The target is a KTSC domain-containing protein from Clostridia.

Target sequence: MNILTSPVHTSPNPTPIQAINWKSNSLTITCHSGKVIEFCPVSFFEYMEISKAITLNEVLMYNPLLINRIK

Starting binder: MARLRRWIRRLARRMRRVAPDFRLELVSARRTRTVLRVSAEGDEIPITIRDPNGNEPDDDDLDIAYAALRAYILARRARRRAAQ

In silico complex, binder last:
Amino acid sequence: MNILTSPVHTSPNPTPIQAINWKSNSLTITCHSGKVIEFCPVSFFEYMEISKAITLNEVLMYNPLLINRIK
Amino acid sequence: MARLRRWIRRLARRMRRVAPDFRLELVSARRTRTVLRVSAEGDEIPITIRDPNGNEPDDDDLDIAYAALRAYILARRARRRAAQ
Repeated sequence: MNILTSPVHTSPNPTPIQAINWKSNSLTITCHSGKVIEFCPVSFFEYMEISKAITLNEVLMYNPLLINRIK
Repeated sequence: MARLRRWIRRLARRMRRVAPDFRLELVSARRTRTVLRVSAEGDEIPITIRDPNGNEPDDDDLDIAYAALRAYILARRARRRAAQ
């Protein structure tokens, strides 16, 4: 069975987090609501770990099965 | 104010599944800026929530704060393991 080249995004899934930013030991997370959550201080190591965890969590928690709903 | 304190309680309750000693204290609340203090696992860190429109946080904001705080705790744990 060939897989068509169009993974159907019939249900767009905006992530709840719009942006993650880090500068000068300050981590900011911008929400789709326009709110900004700031953590300070956050080291660069912690920022890298936080970014990885948030990205993975968004994929698994918010959209893990949408592709499977087609079949 | 009562809605904000309820939101804080809900977030703290959910976060105690991640870190049982997790505490979330309201430090100040202005219309566009809320400052909370997070305490967990021997650490304290201020968190600032800004909203230029002055809207109180909703359920989606709670999910984001939970994900961010969980990630922060996991990052702190990883840092401690690397330092041993």

Every structure and effect here is a computed prediction, unconfirmed by experiment.

## Round 1

Problem: Suppose T48K/D63M is introduced into the starting binder, the first reference. What happens to binding?

Solution: Little change is predicted, so the reference stays. On binder strand 3, K48 keeps the backbone hydrogen bond with target E38 and adds packing against it. Position 63, in binder helix 2, has no steady target contact before or after.

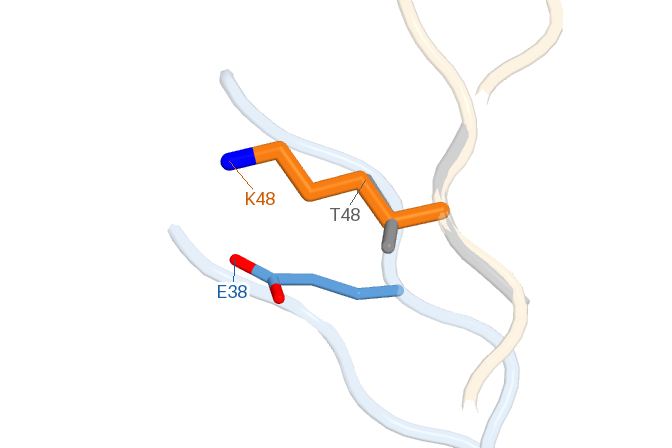
T48K beside target E38, with the old side chain gray, the new one orange and the target blue. Each close-up shows one of several predicted models, with close polar atoms joined by dashes; a bond that most other predictions lack is treated as absent in the text.

## Round 2

Problem: Does I64V/Y72Q help or harm binding?

Solution: Neither, really, by prediction. In helix 2, V64 retains isoleucine's contacts with target P16, I17 and C31 and adds I29 and I37, while Q72 meets target I50 as tyrosine does. The largely nonpolar patch around position 64 seems to accept either branched side chain.

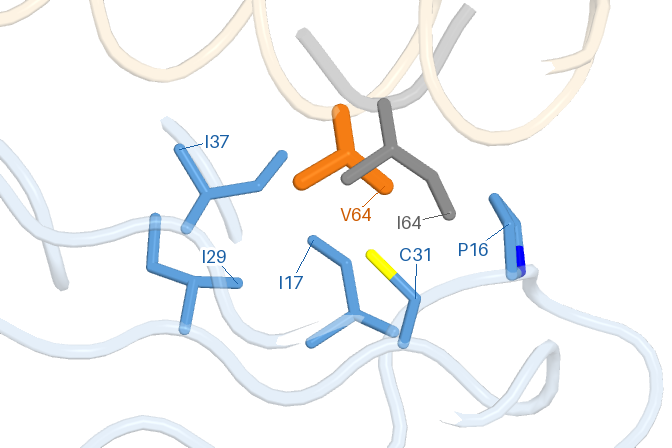
I64V among target P16, I17, I29, C31 and I37.

## Round 3

Problem: Sort A67V/Y72W: stronger binder, weaker binder or no change?

Solution: A stronger binder is predicted, and it becomes the reference. In helix 2, A67 only grazes target I54 and N57, whereas valine rests against both and A53. W72 keeps the contact with target I50. Valine plausibly fills spare room against the target helix, but neither mutation is tested alone.

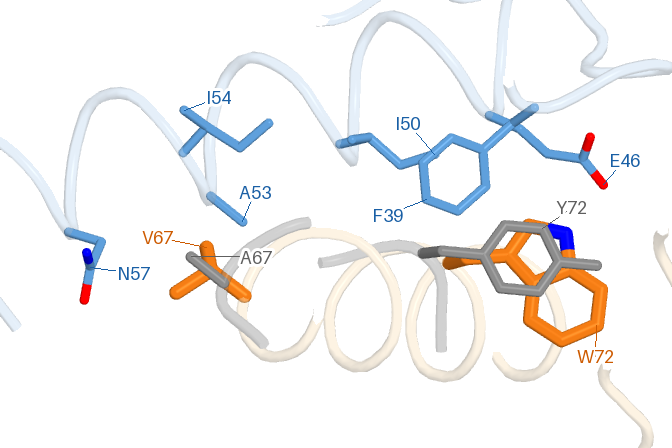
A67V/Y72W with target F39, E46, I50, A53, I54 and N57.

## Round 4

Problem: Suppose the reference gains I45F/P57W. How does binding respond?

Solution: It is expected to weaken, so both are dropped. On strand 3, I45 lies against target F39 and C40, but phenylalanine finds no steady contact. In the loop, W57 meets target K35 more fully than proline does. The lost strand packing may outweigh that gain.

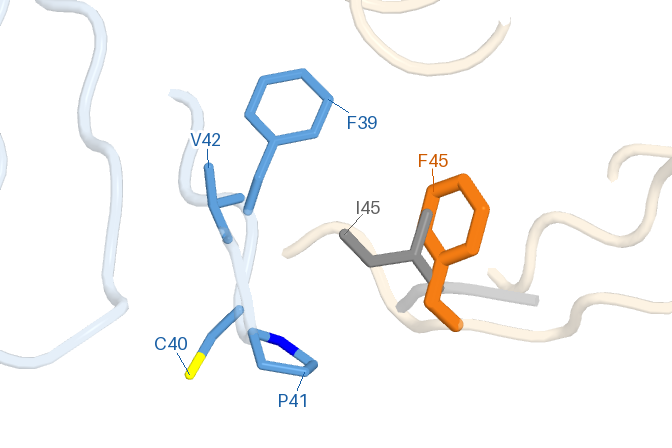
I45F near target F39, C40, P41 and V42.

## Round 5

Problem: Say plainly whether R79A helps or harms binding.

Solution: Neither, the prediction says. In helix 2, R79 hydrogen-bonds to target S43 and leans on F45, while alanine only brushes F45. These arginine contacts appear dispensable, and the reference stands.

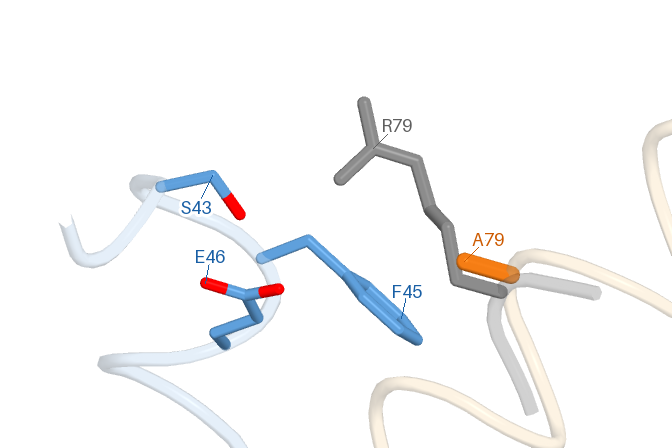
R79A near target S43, F45 and E46.

## Round 6

Problem: Which bin fits R50F/A71K: stronger, weaker or unchanged?

Solution: Predicted binding is about unchanged. On strand 3, F50 keeps the backbone bond with target V36 but loses arginine's salt bridge to E38. In helix 2, K71 extends alanine's contact with target I50 to A53 and E49, forming a salt bridge with the latter, while binder W72 and A75 lose contacts. Gains and losses may cancel.

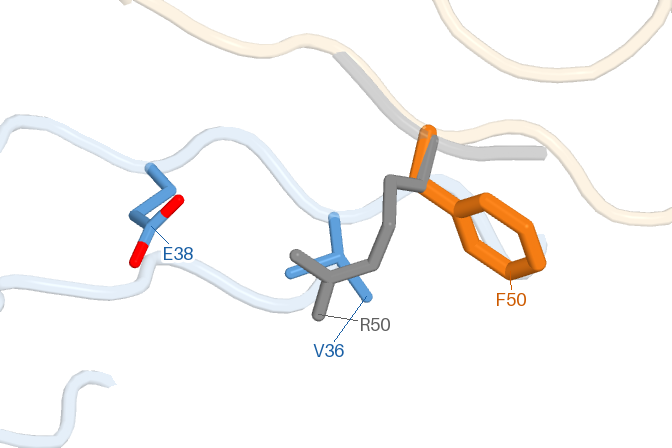
R50F beside target V36 and E38.

## Round 7

Problem: If D61Y/A75L is introduced, what happens to binding?

Solution: It is predicted to weaken. In helix 2, Y61 trades aspartate's salt bridge with target K35 for contacts with C31 and I37 and a hydrogen bond to the V36 backbone. L75 touches target E46 and E49, as alanine does. Losing the charge pair may hurt, though leucine beside two acids could also contribute.

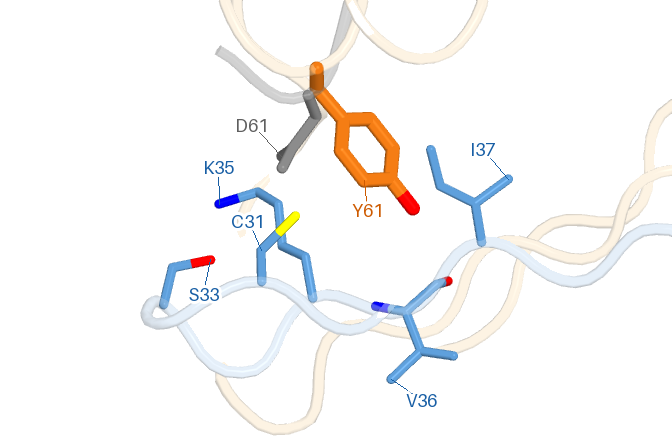
D61Y with target C31, S33, K35, V36 and I37.

## Round 8

Problem: Is I47W a help or a harm to binding?

Solution: Neither, as modelled. On strand 3, tryptophan keeps isoleucine's contact with target F39 and also reaches I37, which binder I49 stops touching. Other contacts shift both ways, so the larger ring seems to redistribute packing without improving it.

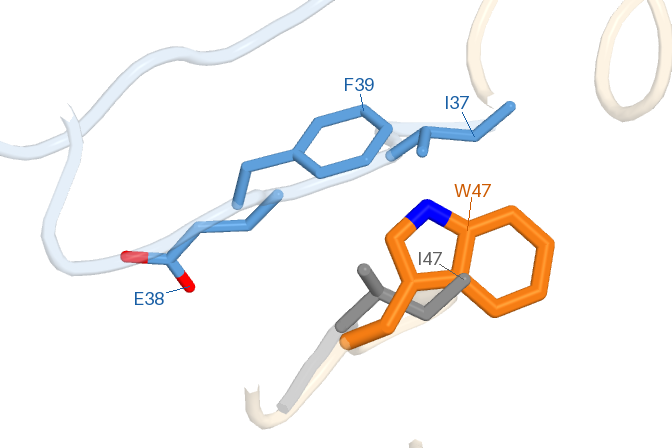
I47W beside target I37, E38 and F39.

## Round 9

Problem: Classify R76H/R79M as stronger, weaker or no change.

Solution: No real change is predicted. In helix 2, H76 replaces the salt bridge to target E46 with a hydrogen bond. M79 loses the bond to target S43 but lies against F45 and E46. Neither positive charge appears essential.

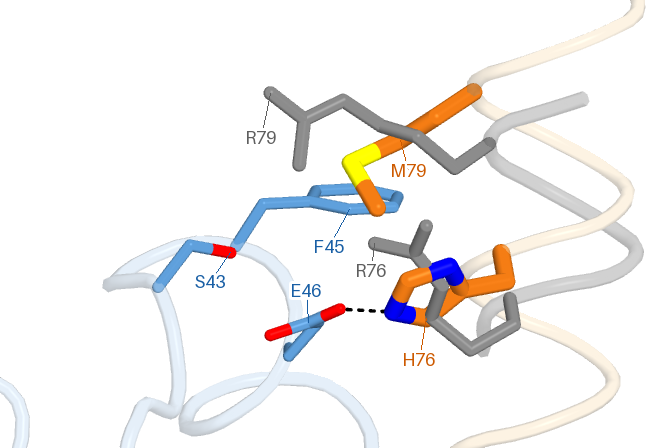
R76H/R79M with target S43, F45 and E46.

## Round 10

Problem: Suppose the binder carries A71I/R76H. What becomes of binding?

Solution: It is expected to weaken greatly. In helix 2, I71 reaches beyond target I50 to A53 and I54, and binder V67 loses touch with that I54. H76 again hydrogen-bonds to target E46. Since R76H is tolerated in round 9, crowding by isoleucine is the likelier cause, though it is not isolated.

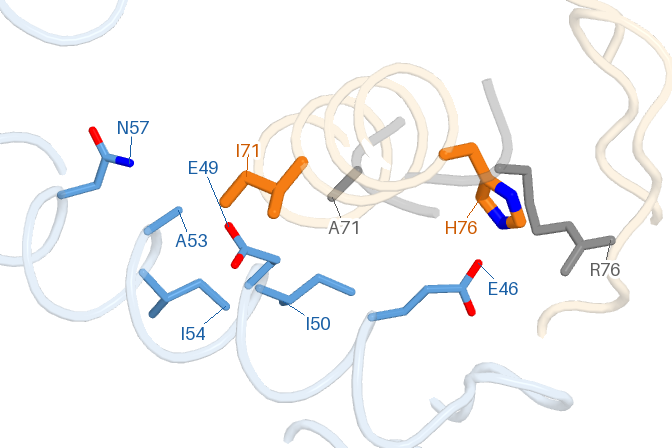
A71I/R76H with target E46, E49, I50, A53, I54 and N57.

## Round 11

Problem: Does T48I/L69I help binding or harm it?

Solution: Neither, by prediction, so the round 3 design remains the reference. On strand 3, I48 keeps the backbone bond with target E38 and adds packing there. In helix 2, I69 meets target F39 as leucine does, a conservative nonpolar exchange.

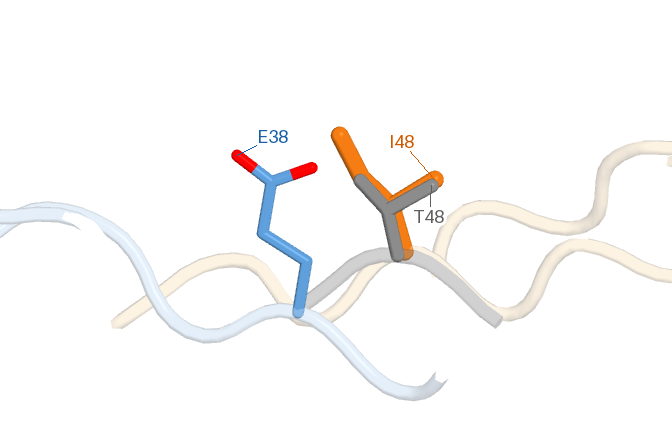
T48I beside target E38.

## Round 12

Problem: Sort R50T: stronger binder, weaker binder or no change?

Solution: A stronger binder is predicted, giving a new reference. T50 preserves the backbone bond with target V36 while giving up arginine's packing there and its salt bridge to target E38. The contacts do not explain the gain. Threonine's preference for strands may steady strand 3.

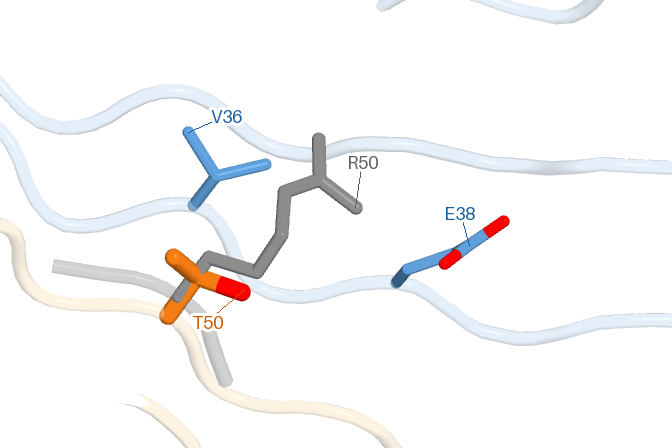
R50T beside target V36 and E38.

## Round 13

Problem: Suppose A71V is introduced alone. What happens to binding?

Solution: It is predicted to weaken. Valine adds target E49 and A53 to alanine's I50 contact, but its helix 2 neighbors suffer: W72 loses target E46 and I50, and A75 loses E46. A side chain branched near the backbone may wedge the helices apart, which the flexible lysine of round 6 might partly avoid.

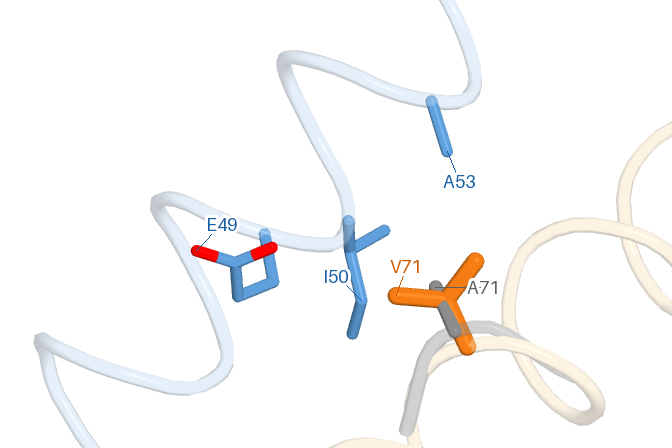
A71V with target E49, I50 and A53.

## Round 14

Problem: Say plainly whether I49E/N55M helps or harms binding.

Solution: It harms predicted binding badly. On strand 3, E49 exchanges isoleucine's contact with target I37 for a salt bridge to K35. Loop position 55 only skims target K35 either way. The charge pair seems a poor substitute for nonpolar packing, although N55M may share the blame.

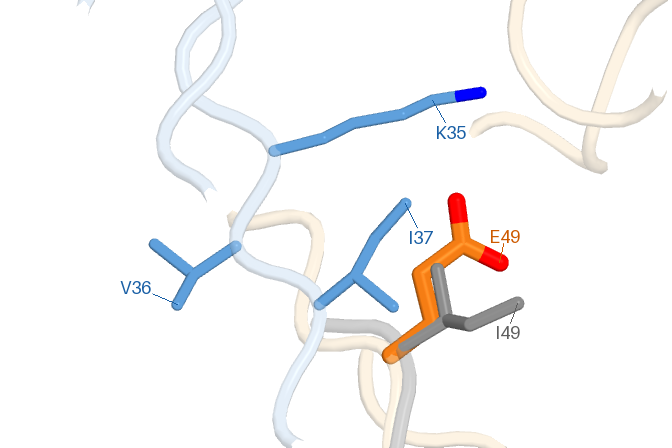
I49E near target K35, V36 and I37.

## Round 15

Problem: Which bin fits I45K/V67I: stronger, weaker or unchanged?

Solution: Much weaker, as computed. On strand 3, K45 leaves target F39 and C40 for P41, bonding to its backbone. In helix 2, I67 retains valine's partners, target A53, I54 and N57. As in round 4, losing the I45 packing may be costly, but extra bulk at 67 could also matter.

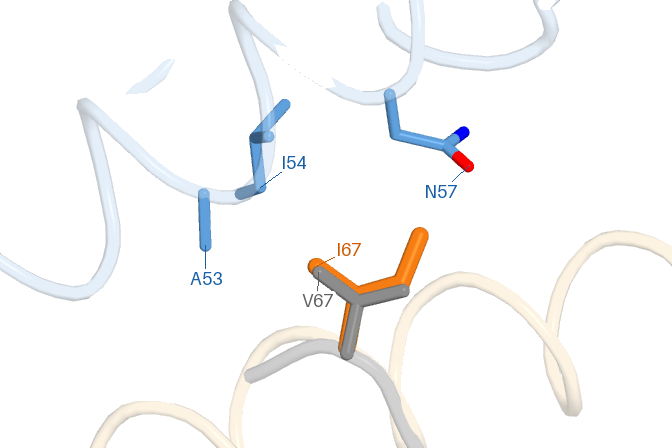
V67I with target A53, I54 and N57.

## Round 16

Problem: If the reference acquires T48N/A71I, how does binding respond?

Solution: It is expected to weaken sharply. N48 maintains the strand's backbone bond with target E38. I71 spreads from target I50 onto E49 and A53, while binder W72 and A75 lose contact with target E46. This echoes A71V and again suggests crowding between the helices.

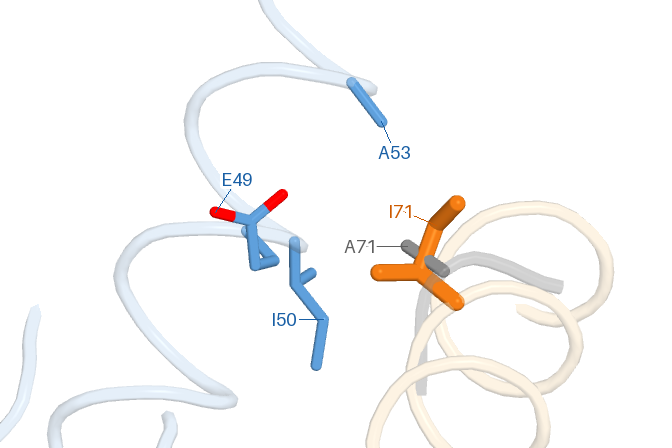
A71I with target E49, I50 and A53.

## Round 17

Problem: Does P46T/T48I help or harm binding?

Solution: It helps, by prediction, and both mutations join the reference. On strand 3, P46 simply rests against target C40, whereas T46 forms a backbone hydrogen bond with it. I48 keeps its backbone bond to target E38 and adds packing. Threonine has the backbone NH that proline lacks, so extended strand pairing is a plausible reason. T48I brings no evident gain in round 11, but P46T is never tested alone.

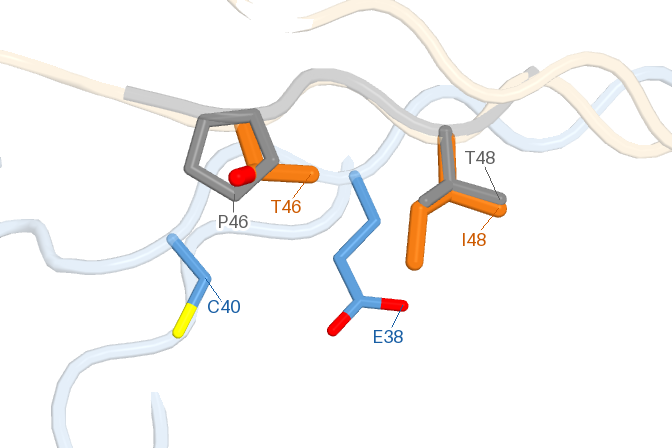
P46T/T48I beside target E38 and C40.

## What the target favors

The best design carries P46T/T48I/R50T/A67V/Y72W. It is predicted to bind far better than the start, with a confidently modelled interface.

Final binder: MARLRRWIRRLARRMRRVAPDFRLELVSARRTRTVLRVSAEGDEITIIITDPNGNEPDDDDLDIAYVALRAWILARRARRRAAQ

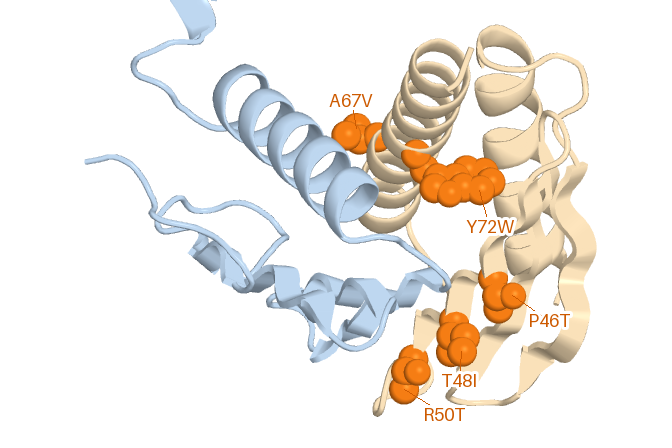
The final complex, with the target pale blue, the binder pale orange and mutated side chains as orange spheres.

The predictions favor a binder strand whose positions 46, 48 and 50 pair through the backbone with target C40, E38 and V36. Strand-forming threonine or isoleucine suits these sites. Alongside them, nonpolar I45, I47 and I49 cover target I37, F39 and C40, while binder D51 and D61 offer negative charges to target K35.

In helix 2, the favored design sets I64 against target I17, I29 and I37, V67 against target A53, I54 and N57, and A68 and L69 against target F39. Small A71 faces target I50, and W72, which arrives together with V67, meets target E46. Binder positions 76 and 79 appear tolerant.

The predictions argue against valine or isoleucine at binder position 71. On the less certain evidence of paired mutations, they also disfavor phenylalanine or lysine at 45, glutamate at 49 and tyrosine at 61, even where the replacement makes new contacts.